# Worked mutations of an antibody Fv against a DNA-packaging protein

The target is a DNA-packaging protein, with this sequence: MAETSNIDKIIADLGANYKDDKEVLSEILEEVSSIASDISNRQKEDIKLFPYIKKATKAIYLSRGAEGLTNRNEGSISTSFEDIIEKLRNDIIKSGLRRIK

The starting antibody Fv, heavy then light chain, each numbered sequentially from its first residue: VH: QVQLLQSGAELVRPGSSVKISCKASGYTFTKLNIHWVKQRPGQGLEWIGQIRPGNGKTHYNGNFRDKATLTADKSSSTAYMHLSSLTSEDSAVYFCAREQPVSGALKYWGQGTLVTVSA VL: DIQMTQSPASLSVSVGETVTITCRASENINNILIWYQQKQGKSPQLLVYAANYLLDGVPSRFSGSGSGTQYSLKINSLQSEDFGSYYCQHIYSNVRTFGAGTKLEIK

Backbone model:
């Protein structure tokens, strides 16, 4: 049985909301994983981070679709992603995954 | 592999217009904004504007609102910038660049297109 | 609009030295600060995003830091390939602002 990759798990979780843009999703996943690794002081492949990485990756992916439709209620790109990153930070800290250097 | 390939150098007269292109490959063109950046000789970088190719939505630096028009052709995966009413101040290298989906950072850049406005 | 003040405008240094380049924003930019390197005649290249995240493949002698209104790019033990121009950039409300740039020249 081949191991299911993290991106394939996210694609499966998106279901009908996935729009066949694996390269875009992969770039989101990589950026979110790097940020989660820094927040937690863990390797970005750490399986304990994946639930939070997946949640943030999905949120950003779906938000990108909404931005394509427009609105200033969209906020700026910087404002929307700042909110998602702040939520990722809070979730990691509240879950006790942050390691002290 | 993400690649942005720009059209070749332009030599144009004052008062005319020019349209330069940026052909994207290696990703879903409609999903991520393409940006345009100006650099006059020996000068810094100046952001012109952005376009979301999937819906044509644009945002401009106010200094370029009456100068630049950004469009995209989804079928050819090509973004365009039209510069109007050219003056010597428009002589520059123009770059296209693609933003990253989380940070907004411009990771992928075209090779630049030199525009020379000369009488 | 947010003003970005980048300093110094130019710097003449030797290989092996440590260099710090700063960008000051006119208001809090919440770490939405990006650093680029541009070698003469080339396109800019991304180094750092979100103030302190190093792009994969960028040498570890580069580091970004800062918060609020003040941000820095540090280059430890400068190498010959590090000479060129450096630009910060901020993003606000779908508008981007570059700093004026820092030219890093060999002494």
């Amino acid at each position: 049985m081949a191991e299911t990759s993290n991106i394939d798990k996210i694609i499966a979780d998106l279901g009908a909301n996935y729009k066949d843009d694996k390269e875009v999703l992969s770039e989101i996943l990589e950026e979110v994983s790097s940020i989660a690794s820094d927040i937690s002081n863990r390797q970005k492949e750490d399986i304990k981070l994946f639930p939070y990485i997946k949640k943030a990756t999905k949120a950003i992916y779906l938000s990108r679709g909404a931005e394509g439709l427009t609105n200033r209620n969209e906020g700026s790109i910087s404002t929307s992603f700042e909110d998602i990153i702040e939520k990722l930070r809070n979730d990691i800290i509240k879950s006790g995954l942050r390691r002290i250097k | 592999q993400v690649q942005l390939l720009q059209s070749g150098a332009e030599l144009v007269r004052p008062g005319s217009s020019v349209k330069i292109s940026c052909k994207a490959s290696g990703y879903t063109f409609t999903k991520l904004n393409i940006h345009w950046v100006k650099q006059r000789p020996g000068q810094g970088l100046e952001w012109i504007g952005q376009i979301r190719p999937g819906n044509g939505k644009t945002h401009y630096n106010g200094n370029f609102r009456d100068k630049a028009t950004l469009t995209a052709d989804k079928s050819s995966s090509t973004a365009y910038m039209h510069l109007s009413s050219l003056t010597s101040e428009d002589s520059a290298v123009y770059f296209c660049a693609r933003e990253q989906p989380v940070s907004g950072a411009l990771k992928y850049w075209g090779q630049g297109t030199l525009v020379t406005v000369s009488a | 609009d947010i003003q970005m003040t980048q300093s110094p405008a130019s710097l003449s240094v030797s290989v092996g030295e440590t260099v710090t380049i700063t960008c000051r924003a006119s208001e809090n930019i919440n770490n939405i600060l990006i650093w680029y390197q541009q070698k003469q005649g080339k396109s800019p290249q991304l180094l750092v995003y979100a103030a302190n995240y190093l792009l994969d493949g960028v040498p570890s002698r580069f580091s970004g830091s800062g918060s609020g209104t003040q941000y820095s790019l540090k280059i430890n033990s400068l190498q010959s390939e590090d000479f060129g121009s450096y630009y910060c950039q901020h993003i606000y409300s779908n508008v981007r602002t570059f700093g004026a740039g820092t030219k890093l020249e060999i002494k």

Every structure and every binding outcome below was calculated by a model; none was measured in a laboratory.

## Heavy Tyr108 to Asp with light Asn94 to Trp

Problem: The first mutant changes heavy Tyr108, late in CDR-H3, to Asp and light Asn94, in CDR-L3, to Trp. How does it compare with the parent, here the starting design?

Solution: The predicted effect is strongly negative, so the parent stays as it was. In the parent, heavy Tyr108 only grazes target Glu27, and Asp108 has no lasting contact. Light Asn94 touches target Arg72 and Gly75 lightly, while Trp94 lies against Asn73 and Glu74. Light Ile32 and Ile91 also reach target Ile77, and light Tyr53 reaches Ile39. These gains do not rescue the mutant. An acidic side chain near Glu27 may be unwelcome, but the two mutations cannot be separated.

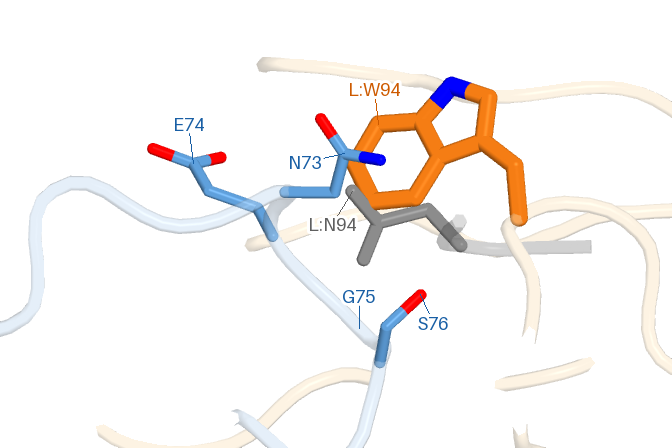
Light Asn94 to Trp, with the old side chain gray, the new one orange and target Asn73, Glu74, Gly75 and Ser76 blue; the old binder is laid onto the new pose. These views use one predicted model apiece and draw its polar contacts as dashes; the text goes by what most predictions agree on, which may be fewer bonds.

## Heavy Ser103 to Gly

Problem: Heavy Ser103, in CDR-H3, becomes Gly, which has no side chain beyond a hydrogen. What does the model expect?

Solution: This mutation is predicted to destabilize the complex by a wide margin, and the parent is kept. Ser103 hydrogen-bonds to target Glu31 twice over, through its backbone and through its side chain. For Gly103 the model finds no placement reliable enough to read contacts from. One likely factor is the missing hydroxyl, which leaves Glu31 without a polar partner.

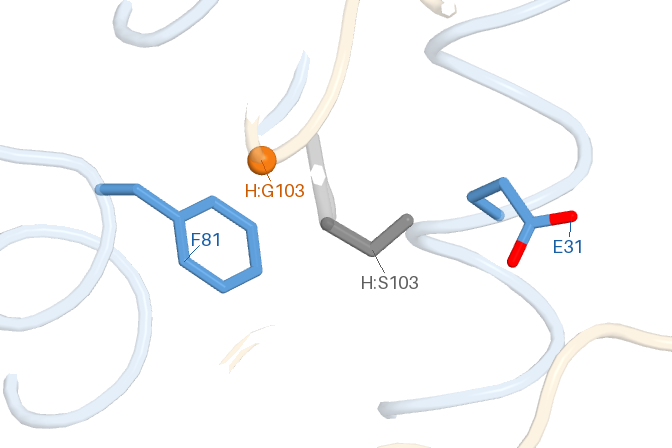
Heavy Ser103 to Gly, shown with target Glu31 and Phe81.

## Heavy Pro101 to Arg with light Tyr49 to Phe

Problem: Heavy Pro101, in CDR-H3, becomes Arg, and light Tyr49, a framework residue, becomes Phe. Does adding a positive charge near an acidic stretch of the target help?

Solution: The mutant comes out far behind in the prediction, and the parent is unchanged. Pro101 rests on target Glu27 and Ile28. Arg101 gains salt bridges with Glu23 and Glu27, touches Val24, Glu27 and Ile28, and adds a backbone hydrogen bond to Glu31. Light Tyr49 merely brushes Glu31 and Ser34, whereas Phe49 sits against Ile35. The binder also shifts, and heavy Lys31 loses its contact with Val24. The new contacts look favorable, so they do not explain the result.

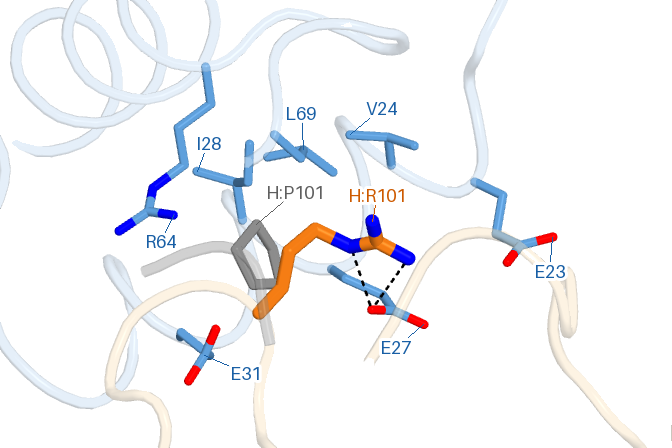
Heavy Pro101 to Arg, shown with target Glu23, Val24, Glu27, Ile28, Glu31, Arg64 and Leu69.

## Heavy Pro101 to Trp with light Asp56 to Arg

Problem: The same heavy Pro101 now becomes Trp, while light Asp56, in CDR-L2, becomes Arg. What happens to the predicted complex?

Solution: The predicted effect is negative, and large, so the parent carries on. Light Asp56 makes a salt bridge with target Lys44, although it also sits near the like-charged Glu30. Heavy Pro101 covers Glu27 and Ile28. Neither new side chain receives a trustworthy position. Arg56 would set a positive charge near Lys44, which may cost something, but the share of each mutation is unknown.

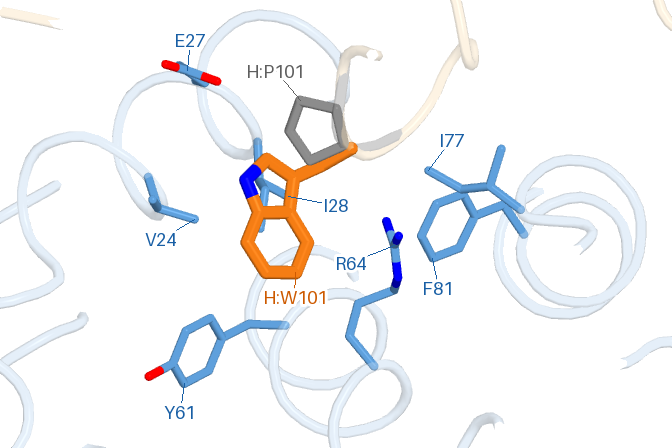
Heavy Pro101 to Trp, shown with target Val24, Glu27, Ile28, Tyr61, Arg64, Ile77 and Phe81.

## Heavy Gln100 to Arg

Problem: Heavy Gln100, in CDR-H3, becomes Arg, exchanging a neutral polar side chain for a positively charged one. Is that a good trade?

Solution: The mutant comes out ahead in the prediction and becomes the new parent, so Arg100 is carried forward. Gln100 hydrogen-bonds to target Glu27 and lies against Glu31. Arg100 gives up the link to Glu27 but keeps its contact with Glu31 and adds a salt bridge there. Pairing opposite charges probably accounts for the gain, and with only one mutation the credit is clear.

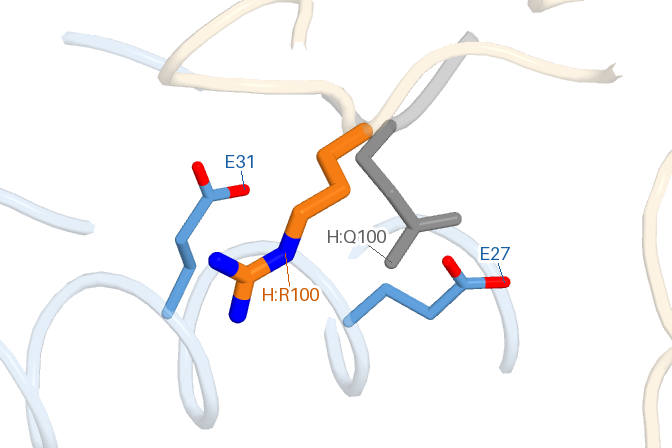
Heavy Gln100 to Arg, shown with target Glu27 and Glu31.

## Heavy Arg98 to Pro with heavy Arg100 to Lys

Problem: Two CDR-H3 arginines change together: heavy Arg98 to Pro and the newly acquired heavy Arg100 to Lys. One positive charge is lost and the other kept. How does the mutant fare?

Solution: It is predicted to destabilize the complex severely, and the parent stands. Arg98 forms a salt bridge with target Glu27, and Arg100 forms one with Glu31. In the mutant, neither replacement can be placed with confidence. Pro98 cannot supply the charge that pairs with Glu27, which may matter here, but the effect of Lys100 alone remains untested.

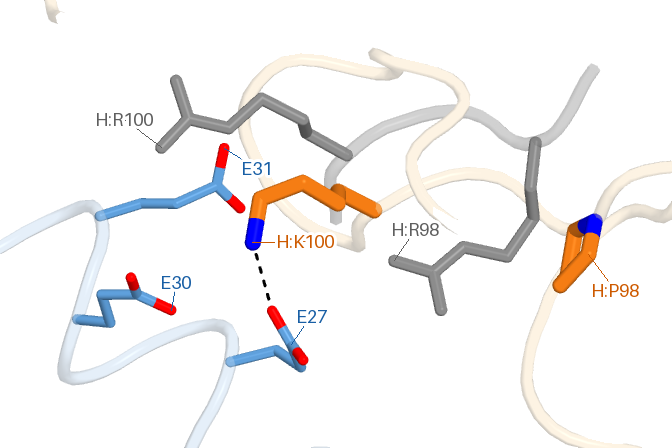
Heavy Arg98 to Pro and Arg100 to Lys, shown with target Glu27, Glu30 and Glu31.

## Heavy Arg100 to Ala with heavy Val102 to Asn

Problem: Heavy Arg100 becomes Ala, and heavy Val102, also in CDR-H3, becomes Asn. A charge disappears at one position and a greasy side chain turns polar at the other. What follows?

Solution: The mutant falls far behind the parent in the prediction and is not carried forward. Arg100 holds Glu31 by charge. Val102 nestles among target Ile28, Glu31, Ile60 and Phe81, with a backbone hydrogen bond to Glu31. The model gives no dependable pose for Ala100 or Asn102. Losing the charge and placing a polar group among hydrophobic residues could both hurt, in proportions this mutant cannot reveal.

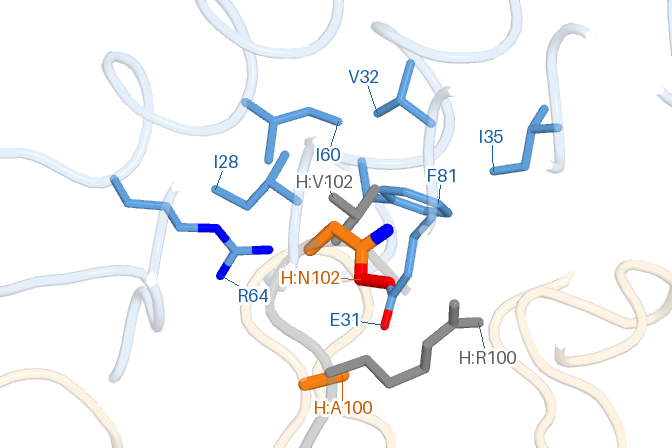
Heavy Arg100 to Ala and Val102 to Asn, shown with target Ile28, Glu31, Val32, Ile35, Ile60, Arg64 and Phe81.

## Heavy Ser103 to Val

Problem: Heavy Ser103 changes again, this time to Val, which fills space but has no hydroxyl. Can a hydrophobic side chain stand in for Ser?

Solution: The predicted effect is negative, and the parent keeps Ser103. The backbone hydrogen bond to target Glu31 survives in the mutant, but the side-chain hydrogen bond to the same residue is gone. Since this is the only mutation, the lost polar contact is the likeliest reason, in keeping with the earlier result for Gly103.

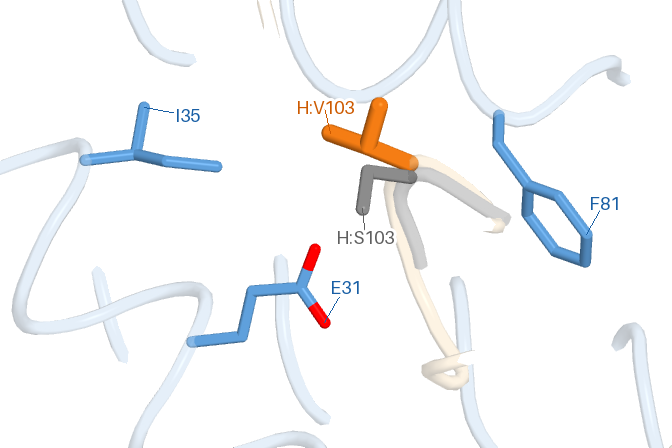
Heavy Ser103 to Val, shown with target Glu31, Ile35 and Phe81.

## Heavy Arg52 to Gln with heavy Pro101 to Trp

Problem: Heavy Arg52, in CDR-H2, becomes Gln, and heavy Pro101 becomes Trp once more, now beside Arg100. Does the pair improve on the parent?

Solution: No; the mutant comes out behind, and the parent is retained. Arg52 sits near the like-charged target Arg64, and Gln52 instead contacts Thr70. Pro101 touches Glu27 and Ile28, with a backbone hydrogen bond to Arg64. Trp101 spreads over Val24, Ile28, Tyr61 and Arg64, and its backbone bonds to Arg72. The pose moves: heavy Val2 meets Glu23, Thr28 hydrogen-bonds to Asp21, and Glu99 pairs with Arg72. Meanwhile Lys31 leaves Val24, and Val102 loses both its backbone bond to Glu31 and its contact with Ile60. The bulk of Trp may disturb that neighboring fit.

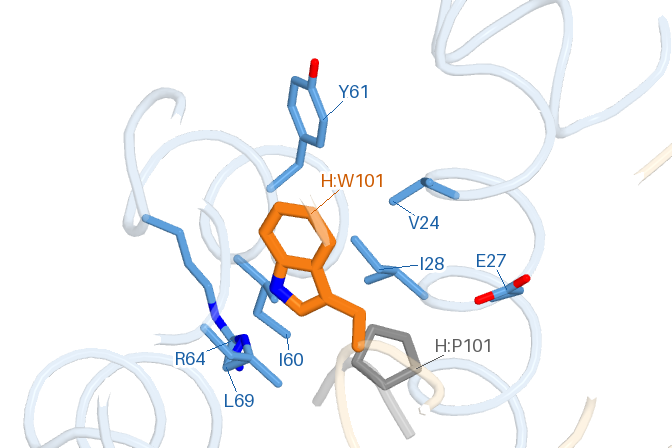
Heavy Pro101 to Trp, shown with target Val24, Glu27, Ile28, Ile60, Tyr61, Arg64 and Leu69.

## Light Tyr53 to Trp

Problem: Light Tyr53, in CDR-L2, becomes Trp, a larger aromatic residue. Does the extra surface count?

Solution: The predicted effect is neutral, so Tyr53 stays in the parent. Tyr53 lies against target Asp38, and Trp53 extends that contact to Ser34 and Ile35. After a shift in pose, heavy Val2 meets Glu23 and heavy Thr28 hydrogen-bonds to Asp21 and to the backbone of Asp20, while heavy Lys31 loses Val24. Both side chains are aromatic, which may be why the exchange changes so little.

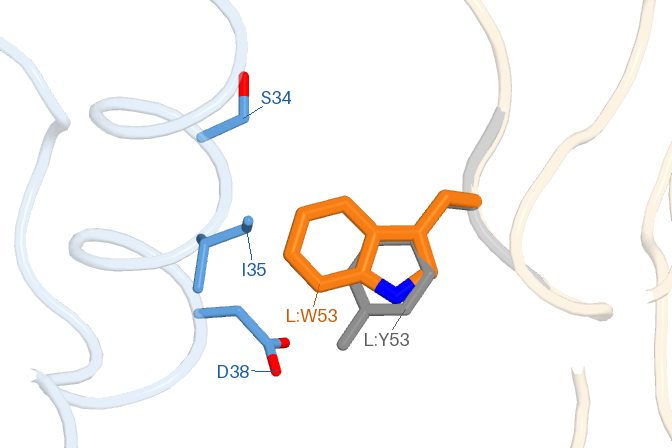
Light Tyr53 to Trp, shown with target Ser34, Ile35 and Asp38; the old binder is laid onto the new pose.

## Heavy Pro101 to Phe with light Asn94 to Ile

Problem: Heavy Pro101 becomes Phe, and light Asn94 becomes Ile. Both new side chains are hydrophobic. Do they suit their surroundings?

Solution: This mutant is predicted to destabilize the complex by a large margin, and the parent remains. Phe101 covers target Val24, Ile28, Ile60, Arg64 and Phe81, but the backbone bond from position 101 to Arg64 is lost. Light Asn94 hydrogen-bonds to and rests on Asn73, whereas Ile94 only lies against Glu74. In the shifted pose, heavy Val2 meets Glu23, Thr28 bonds to Asp21 and Arg100 pairs with Glu30, while Lys31 leaves Val24. Ile cannot replace the polar contact of Asn94, though how much that matters is unclear.

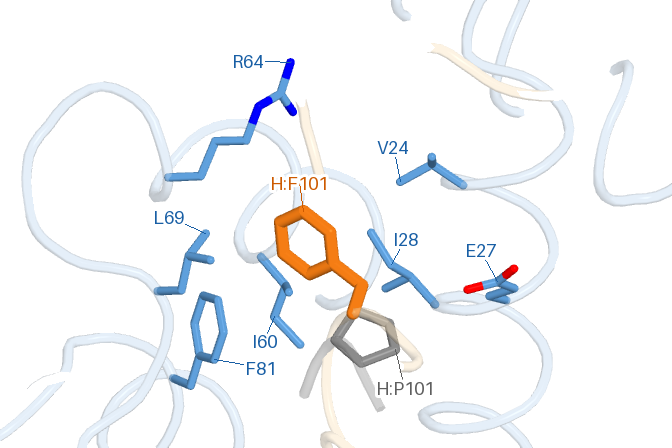
Heavy Pro101 to Phe, shown with target Val24, Glu27, Ile28, Ile60, Arg64, Leu69 and Phe81.

## Light Ile32 to Val

Problem: Light Ile32, in CDR-L1, becomes Val, a slightly smaller residue of the same kind. Is the difference felt?

Solution: Hardly; the predicted effect is neutral, and the parent keeps Ile32. Ile32 makes only marginal contact with target Ile77 and Glu82, and Val32 retains just a faint touch on Glu82. A small trim to a side chain that contributes little contact would be expected to change little.

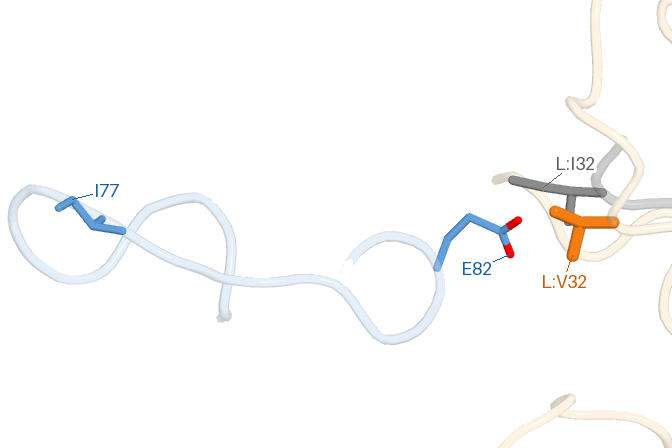
Light Ile32 to Val, shown with target Ile77 and Glu82.

## Heavy Leu32 to Ile with heavy Val102 to Leu

Problem: Heavy Leu32, in CDR-H1, becomes Ile, and heavy Val102 becomes Leu. Every side chain involved is hydrophobic. Does shape alone matter?

Solution: The mutant comes out behind in the prediction, leaving the parent in place. Leu32 grazes target Arg64, while Ile32 settles on Val24. Leu102 keeps its backbone bond to Glu31 and gains another to Arg72. It still touches Glu31, Ile60 and Phe81, but loses Ile28. The larger Leu may fit less neatly than Val, although the paired mutation leaves this unproven.

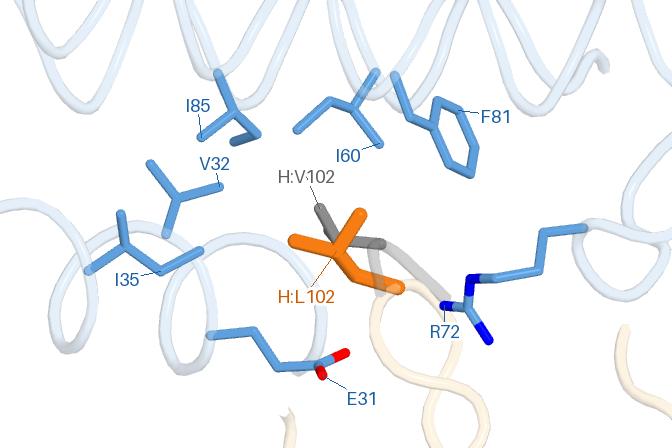
Heavy Val102 to Leu, shown with target Glu31, Val32, Ile35, Ile60, Arg72, Phe81 and Ile85.

## Heavy Arg98 to Ile with light Tyr49 to His

Problem: Heavy Arg98 becomes Ile, and light Tyr49 becomes His. Can the complex tolerate both?

Solution: The predicted effect is strongly negative, and neither mutation is carried forward. Arg98 forms a salt bridge with target Glu27, and Tyr49 lightly touches Ser34 and Ile35. The model cannot settle where Ile98 or His49 belongs. Like Pro98 earlier, Ile98 has no charge to offer Glu27, a plausible part of the loss.

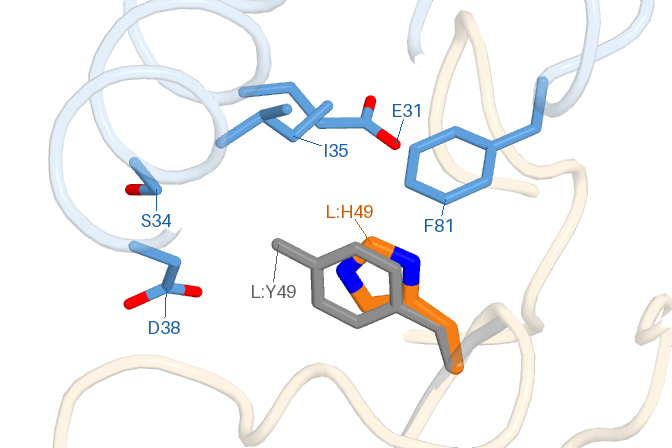
Light Tyr49 to His, shown with target Glu31, Ser34, Ile35, Asp38 and Phe81; the mutant is laid onto the earlier design's pose.

## Heavy Lys57 to Glu with light Ile32 to Lys

Problem: Heavy Lys57, in CDR-H2, becomes Glu, and light Ile32 becomes Lys. One positive charge turns negative, and one neutral residue turns positive. What is the result?

Solution: The pair is predicted to stabilize the complex, so both mutations enter the parent. Lys57 barely meets target Asn71, while Glu57 lies against Arg72. Light Ile32 has only slight contact with Ile77 and Glu82, and Lys32 forms a salt bridge with Glu82. The pose shifts too, bringing heavy Val2 to Glu23, Tyr27 to Val24 and Thr28 into a hydrogen bond with Asp21. Both new charges sit near opposite ones, a likely advantage, but the gain belongs to the pair.

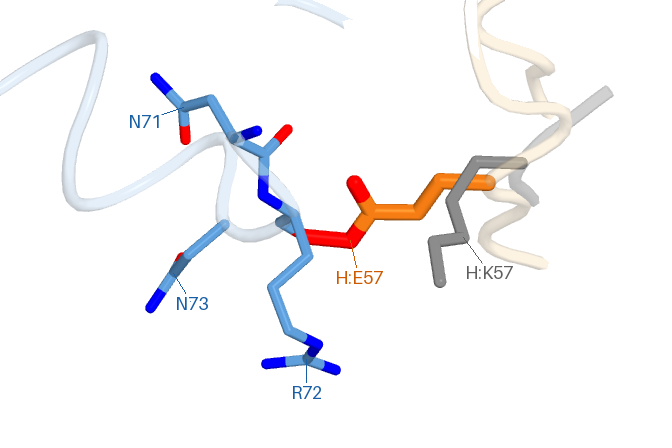
Heavy Lys57 to Glu, shown with target Asn71, Arg72 and Asn73.

## The resulting design

The best design overall is this last mutant, which carries heavy Gln100 to Arg, heavy Lys57 to Glu and light Ile32 to Lys. It comes out far ahead of the starting design in the prediction.

Final heavy and light chains: VH: QVQLLQSGAELVRPGSSVKISCKASGYTFTKLNIHWVKQRPGQGLEWIGQIRPGNGETHYNGNFRDKATLTADKSSSTAYMHLSSLTSEDSAVYFCARERPVSGALKYWGQGTLVTVSA VL: DIQMTQSPASLSVSVGETVTITCRASENINNKLIWYQQKQGKSPQLLVYAANYLLDGVPSRFSGSGSGTQYSLKINSLQSEDFGSYYCQHIYSNVRTFGAGTKLEIK

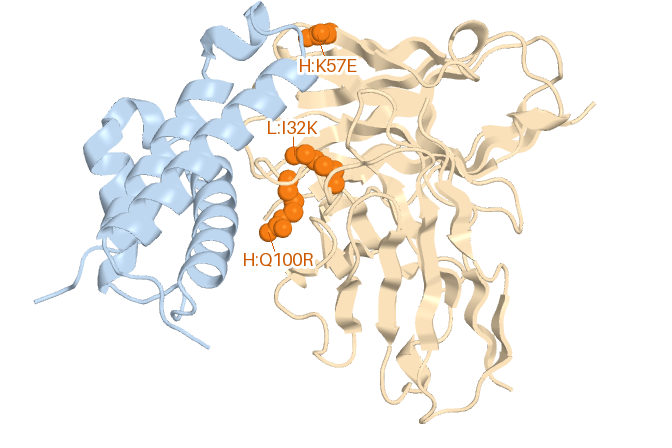
The whole final complex, with the target pale blue, the binder pale orange and the side chains that differ from the start as orange spheres.

## What this target wants from a binder

The predictions favor a CDR-H3 that meets the target's acidic helix with matching chemistry. At heavy 100, Arg beats Gln, apparently by pairing with Glu31. At heavy 98, the parent's Arg pairs with Glu27, and both mutants with an uncharged residue there fare far worse, though each carries a second mutation. Heavy 103 wants Ser: Gly and Val each lose on their own, and both lack the hydroxyl that bonds to Glu31.

Heavy 102 appears to want a compact hydrophobic residue such as Val, beside Ile28, Ile60 and Phe81. Heavy 101 seems best left as Pro, since every mutant with Arg, Trp or Phe there falls behind, even when it gains contacts. Both lessons rest on paired mutations and stay tentative.

At the edges, charge should complement the target: Lys at light 32 faces Glu82, and Glu at heavy 57 faces Arg72, a pair supported only together. Light 53 accepts Tyr or Trp equally well. The main things to avoid are removing CDR-H3's charged or hydroxyl groups and judging a mutation by its number of contacts alone.